# Shaping a minibinder against a DUF2577 domain-containing protein

The target is a DUF2577 domain-containing protein, with this sequence: MVIVKGLVLTAEGPIPVEKLEVGMLVIDRGHRARKLTKIEKVHLHQTLHFERNKNLVVAGNSVLFTVTGMRSAITLKNVKKAKEGRIQMLLDANKLQDDTMKIKKEEATGYRLFIEGGSDVMVNGYNVTDREVE

The minibinder starts as: MSKNWNGARYKLGDIDVAAMRKDGFVYYRFIYKGEAFYSSTLATKKSLLAEAKKAAKAYSKEIKENYERSQ

Structure prediction before any mutation:
Amino acid sequence: MVIVKGLVLTAEGPIPVEKLEVGMLVIDRGHRARKLTKIEKVHLHQTLHFERNKNLVVAGNSVLFTVTGMRSAITLKNVKKAKEGRIQMLLDANKLQDDTMKIKKEEATGYRLFIEGGSDVMVNGYNVTDREVE
Amino acid sequence: MSKNWNGARYKLGDIDVAAMRKDGFVYYRFIYKGEAFYSSTLATKKSLLAEAKKAAKAYSKEIKENYERSQ
């Protein structure tokens, strides 16, 4: 998973992605802490933005875990309810949030996160997975 | 580091909830039988204590199930 901008949920609370350090405990969608084992700077040529979650920016090929499963802006044409990157997020036990994923062609530095035994993180309330779409 | 969980506190049975607010989101730490669980959602206009109370009720079953699964 590659994050450009956002607050990553850790055992010590929300931390800006650029301030993460190896050894910190990041939180997955199962509400459990996992150890951050490596952080790698990555140069990107496209990013993924959100209409509602304006402070979250991730790599353009990112996959989010949504109410209807794992979704990306690139592959959303396979979702019958999807219109140009629309998603529905489960933010707590009973709350849903509609949002729209928007791909932007731009140069950016992202942070690739490597997590011991984990496959996802919570960033600005959204679940960003380790999956990437070509 | 643990100083970031210095907002509102609430206890529902054996679940201790700490809540903090940042950048339009509310963040939770639940302690149940010595183990920590974490979550977040959009902030509302409710007090941080009211958010913590609602979260304790909303997540209590899931937290206990996650605990049992890890044992």

All structures here, and the effect of every replacement, come from computational prediction rather than measurement.

## Strands 2 and 4 and the loop at position 23

The first candidate changes binder Met20 to Lys in strand 2, where methionine rests against the target's Pro14. The replacement is predicted to be neutral and is not kept. Lysine only grazes Pro14, a loss the starting design seems to tolerate.

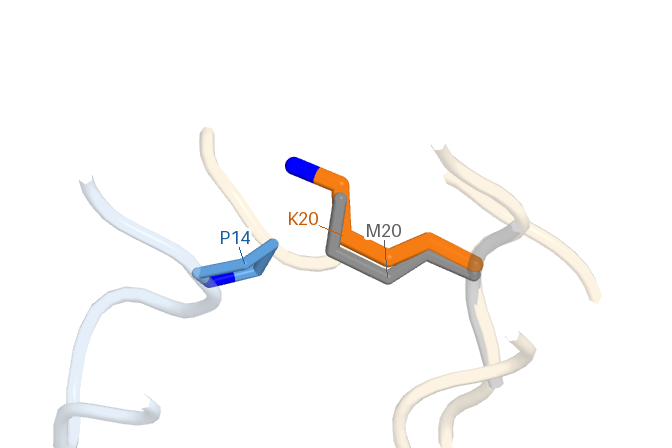
Met20 to Lys beside target Pro14, with the old side chain gray, the new one orange and target residues blue. In every panel, a dashed line is a polar contact in that particular model; the text goes by what most predictions agree on, which may be fewer bonds.

Further along that strand, Lys22 to Phe replaces a residue lying against target Leu7 and Pro14. The modelled interaction holds steady, and lysine stays. Phenylalanine touches the same pair, while binder Ser39 gains a hydrogen bond to target Asp92. Lysine's hydrocarbon stem may already cover this patch adequately.

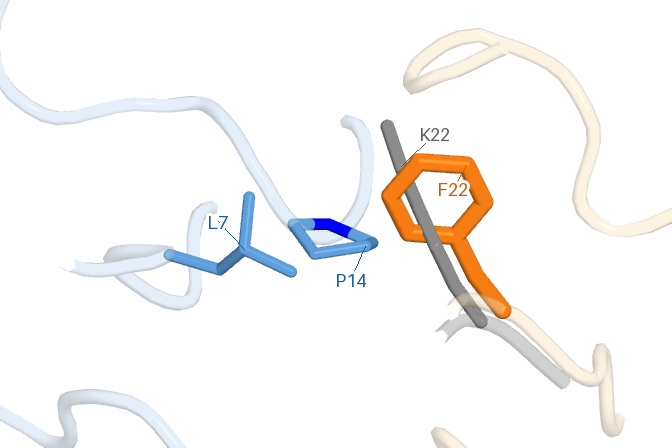
Lys22 to Phe, with target Leu7 and Pro14.

In strand 4, Phe37 to Asp swaps out a ring that leans on the target's His31. The modelled interaction gets weaker. The prediction gives no reliable placement for the aspartate, so its contacts cannot explain the result.

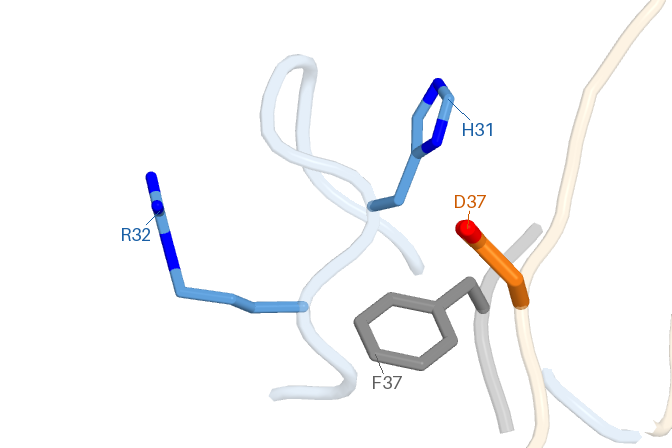
Phe37 to Asp near target His31 and Arg32.

Asp23 to Glu lengthens a binder loop residue that touches target Leu7. This is predicted to be beneficial, and the candidate becomes the parent sequence, the basis for subsequent replacements. Glutamate keeps the Leu7 contact and hydrogen bonds to target Asn55, probably thanks to its extra reach. Binder Tyr59 also gains a hydrogen bond to the backbone of target Ala93.

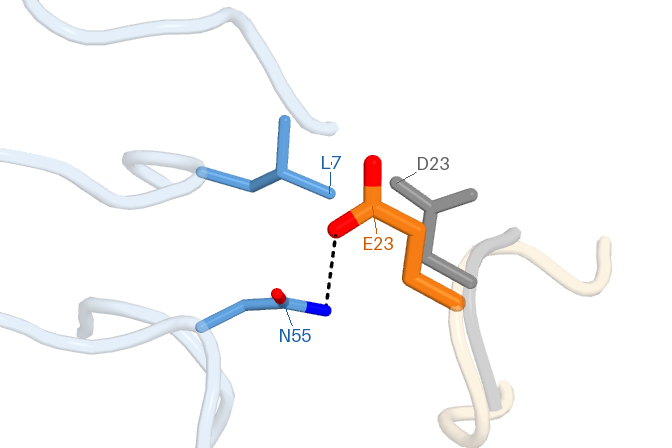
Asp23 to Glu, with target Leu7 and Asn55.

Phe37 to Asp returns on this new parent sequence, where the ring only brushes target His31. The predicted effect is deleterious. Aspartate hydrogen bonds to His31, but binder Tyr59 loses its contacts with target Asp92 and Ala93. The new bond may not compensate for disturbing the surrounding surface.

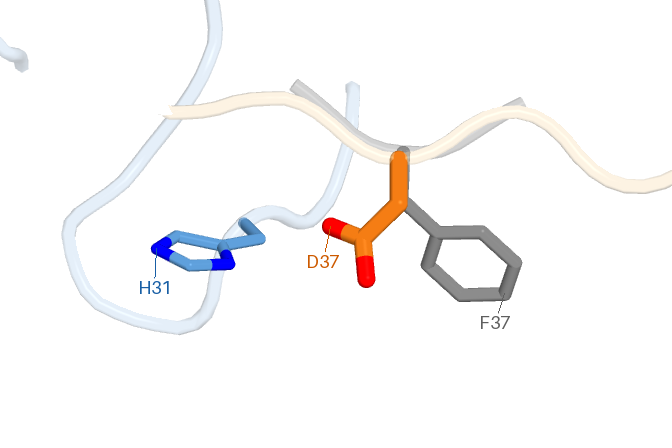
Phe37 to Asp beside target His31.

## Strand 3, the helix and the loop

Tyr27 to Leu alters strand 3, where the binder's tyrosine sits against target Leu9 and Pro14. The modelled interaction weakens. Leucine touches Leu9 and Ala11 but misses Pro14, and the binder shifts, breaking the hydrogen bonds from its Asn4 and Trp5 to the target backbone at Glu12 and Ala11. The broad aromatic ring probably helps set the docking position.

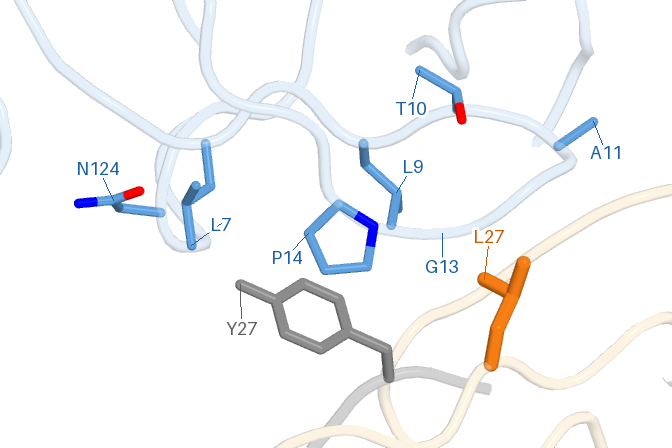
Tyr27 to Leu among target residues including Leu9, Ala11 and Pro14.

On the binder's helix, Tyr59 to Glu replaces a residue that contacts target Asp92 and Ala93 and hydrogen bonds to the latter's backbone. The change is predicted to be deleterious. Glutamate finds no lasting partner, the binder moves, and its Phe25 leaves target Asn124 and Gly125. Repulsion from the negatively charged Asp92 is a plausible cause.

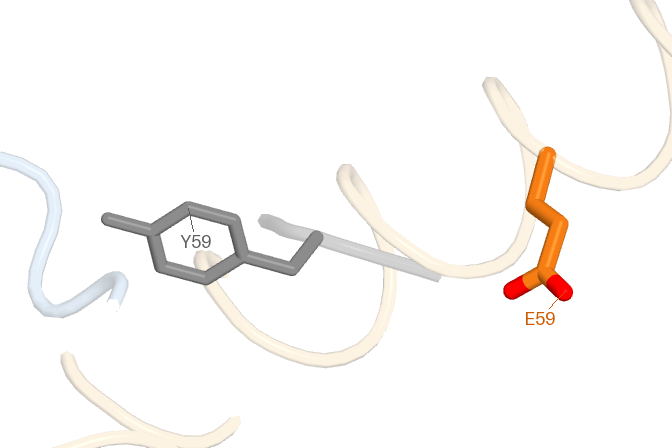
Tyr59 to Glu, with the old binder laid onto the new pose.

Glu23 to Trp puts a bulky ring where glutamate touches target Leu7 and hydrogen bonds to Asn55. The result is a weaker modelled interaction. Tryptophan reaches both residues without making that bond, and binder Tyr59 loses its own bond to target Ala93. Extra surface seems a poor substitute for a well-placed polar group.

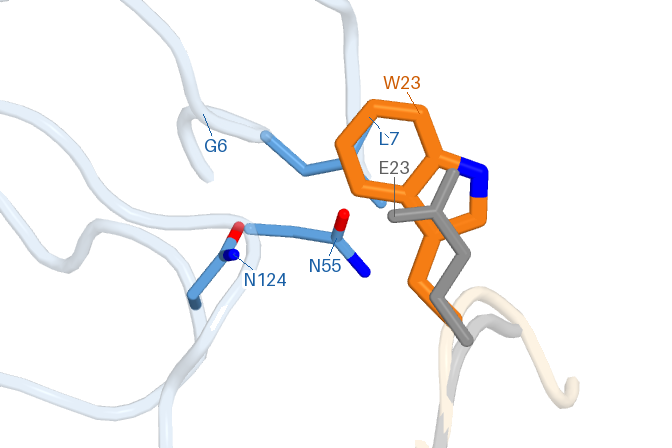
Glu23 to Trp, with target Gly6, Leu7, Asn55 and Asn124.

The next candidate combines Glu23 to Ile with Glu62 to Asp. The loop glutamate contacts target Leu7 and Asn55, while the helix glutamate hydrogen bonds to target His31. Together the replacements are predicted to be deleterious. Isoleucine retains only Leu7, and the shorter aspartate has no stable contact. Either lost hydrogen bond could contribute, but the pair cannot tell us which.

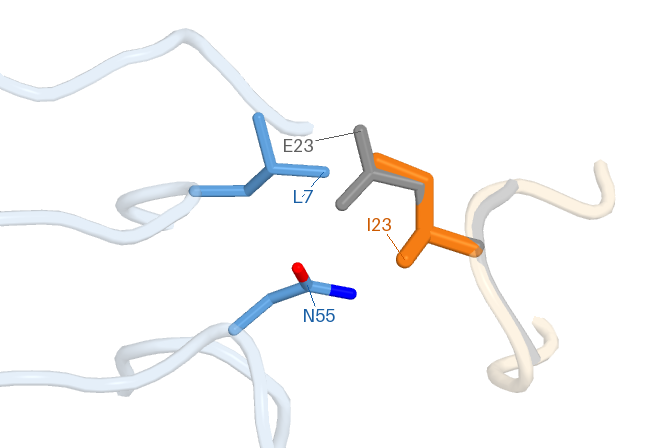
Glu23 to Ile, with target Leu7 and Asn55.

Tyr27 to Met offers target Leu9 and Pro14 a flexible chain in place of the ring. The modelled interaction gets weaker. Like leucine, methionine trades Pro14 for Ala11, and the binder repositions, losing the hydrogen bonds made by its Asn4 and Trp5. Being hydrophobic is apparently not enough here.

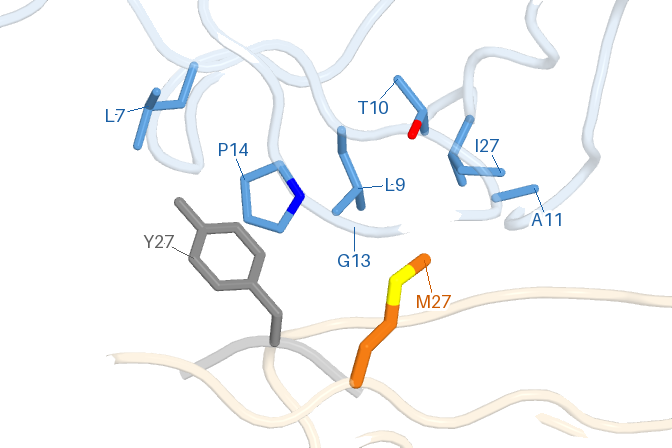
Tyr27 to Met among target residues including Leu9, Ala11 and Pro14.

Tyr59 to Val and Glu62 to Ala together shorten the helix side chains that meet target Asp92, Ala93 and His31. The predicted effect is neutral, and the parent sequence stands. Neither new residue holds a contact, although binder Phe37 now touches target Arg32. These helix contacts look dispensable in this combination, which suggests that glutamate's trouble at position 59 goes beyond losing the ring.

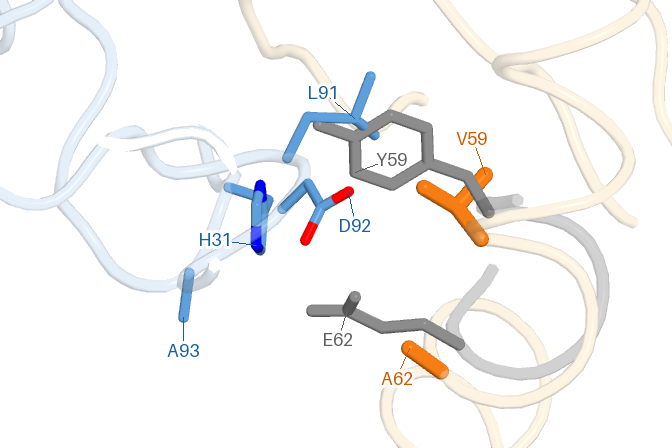
Tyr59 to Val and Glu62 to Ala, with target His31, Leu91, Asp92 and Ala93.

Glu23 to Asn places a shorter, uncharged side chain where glutamate meets target Leu7 and Asn55. The modelled interaction loses strength. Asparagine keeps Leu7 but makes no bond to Asn55, and the bond from binder Tyr59 to target Ala93 disappears. Like the original aspartate, it may simply be too short.

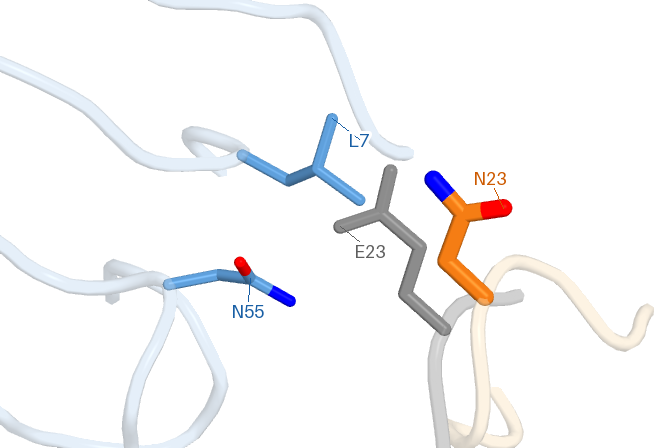
Glu23 to Asn, with target Leu7 and Asn55.

## The surfaces facing target Leu91 to Ala93 and Pro14

Leu42 to Pro changes a strand 4 residue that lies against target Leu91 and Gln97. The modelled interaction gets stronger, so Pro42 joins Glu23 in the parent sequence. Proline touches only Leu91, but binder Asn66 gains hydrogen bonds to target Arg32 and the Gly30 backbone, and binder Phe37 meets Arg32. Proline often disrupts strands, yet here its restricted backbone may help seat other parts of the binder.

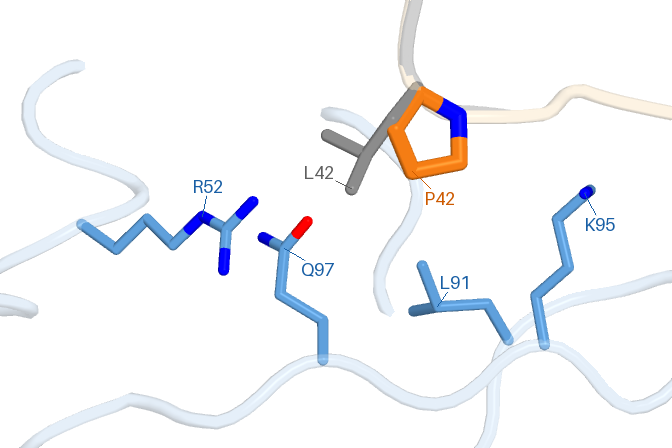
Leu42 to Pro, with target Arg52, Leu91, Lys95 and Gln97.

Met20 to Lys is now tried on the updated parent sequence, where methionine still rests on target Pro14. This time it is predicted to be deleterious. Lysine again makes only glancing contact with Pro14. Methionine probably suits that nonpolar ring better, but the contacts do not explain why the cost appears only in this background.

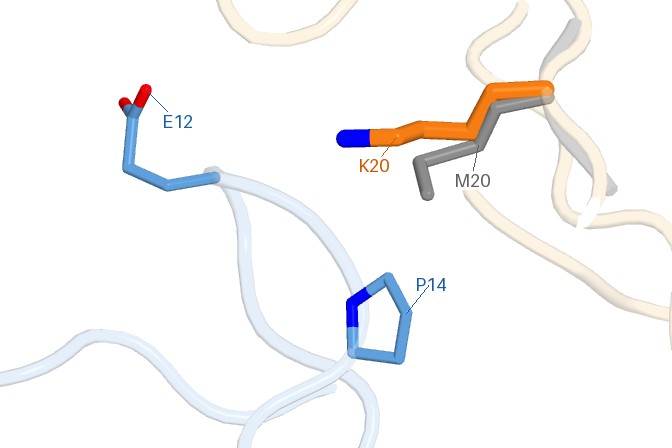
Met20 to Lys near target Glu12 and Pro14.

Ser40 to His enlarges a strand 4 residue whose backbone hydrogen bonds to target Asp92. The modelled interaction becomes far weaker. Histidine keeps that bond, adds others to Asp92 and the backbone of target Gly125, and touches target Met122. However, binder Glu35 loses its salt bridge to target Arg32, and binder Phe37 moves from Arg32 to His31. Fitting a ring here may strain the rest of the interface, despite the richer local contacts.

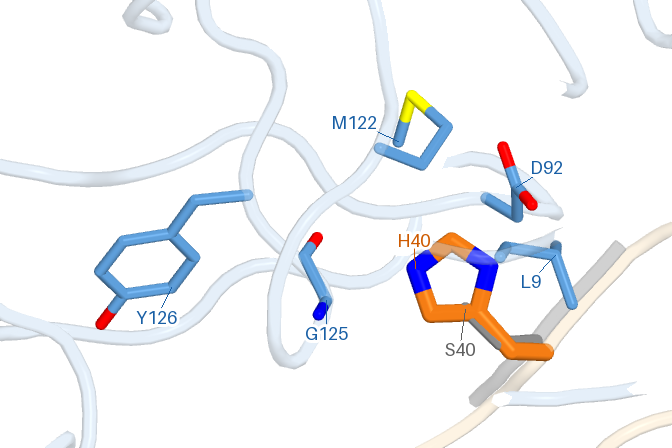
Ser40 to His among target residues including Asp92, Met122 and Gly125.

Next door, Ser39 to Asn replaces a hydroxyl that hydrogen bonds to target Asp92. The prediction is a deleterious change. Asparagine lies against target His31 instead, and the backbone of binder Ser40 also lets go of Asp92. The small serine likely allows both neighbours to engage that carboxylate.

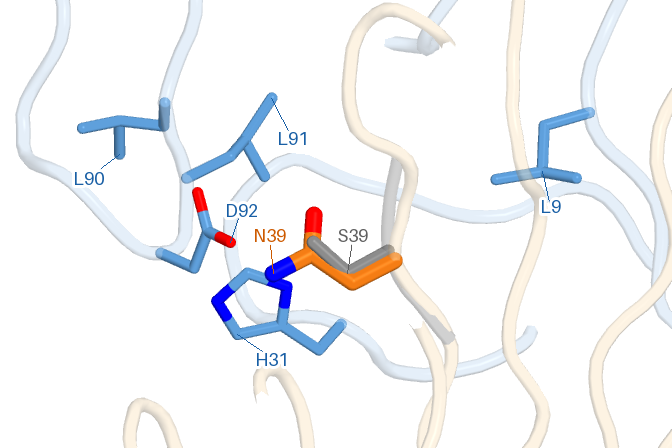
Ser39 to Asn, with target residues including His31 and Asp92.

Tyr32 to Phe comes paired with Tyr59 to Leu. Binder Tyr32, in strand 3, has no persistent target contact, whereas Tyr59 touches target His31, Asp92 and Ala93 and bonds to the Ala93 backbone. The pair is predicted to be beneficial, and both replacements are kept. Phe32 likewise holds no contact, and Leu59 touches only Ala93. The contacts do not explain the gain, and neither replacement can be credited alone.

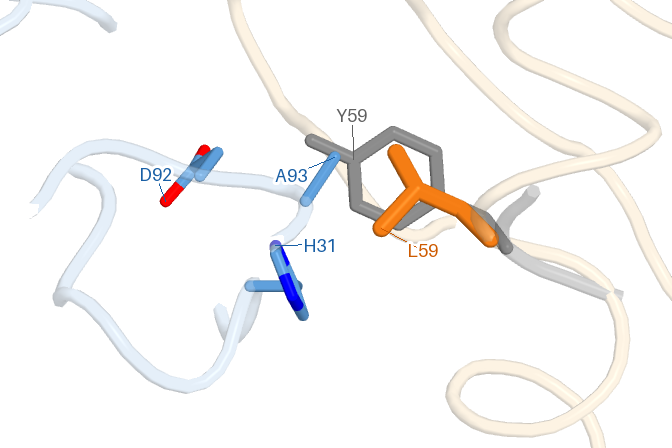
Tyr59 to Leu, with target His31, Asp92 and Ala93.

## The whole interface

The best design carries Asp23 to Glu, Tyr32 to Phe, Leu42 to Pro and Tyr59 to Leu. Its modelled interaction is far stronger than the starting design's, and its interface is confidently predicted.

Its sequence is: MSKNWNGARYKLGDIDVAAMRKEGFVYYRFIFKGEAFYSSTPATKKSLLAEAKKAAKALSKEIKENYERSQ

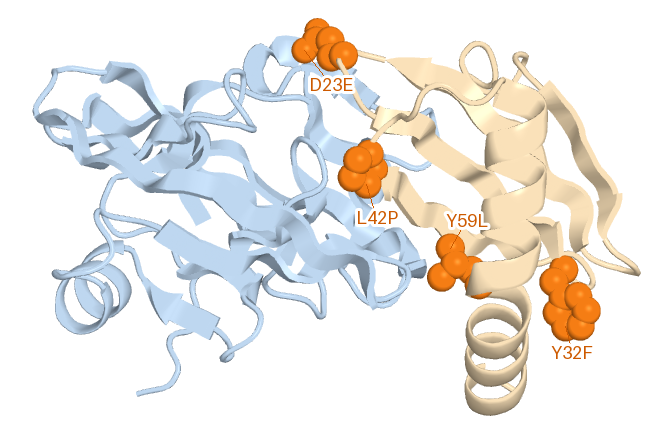
The final complex, with the target pale blue, the binder pale orange and side chains that differ from the start as orange spheres.

The predictions favor a binder that covers the target's nonpolar Leu7, Leu9 and Pro14 with Met20, the stem of Lys22 and the ring of Tyr27, for which neither leucine nor methionine substitutes well. Binder Asn4, Trp5 and Tyr38 hydrogen bond to the target backbone, and Phe25 covers target Asn124 and Gly125, though these positions are untested. Glutamate is preferred at binder position 23, although its bond to target Asn55 is absent from the final model and may not be the whole explanation.

Along the binder's strand 4, the predictions favor phenylalanine over aspartate at 37, small serines at 39 and 40 to engage target Asp92, and proline at 42 against target Leu91. On the helix, position 59 accepts a smaller hydrophobic residue, at least in the pairings tried. They argue against a negative charge at 37 or 59, lysine at 20 and, above all, a bulky residue such as histidine at 40.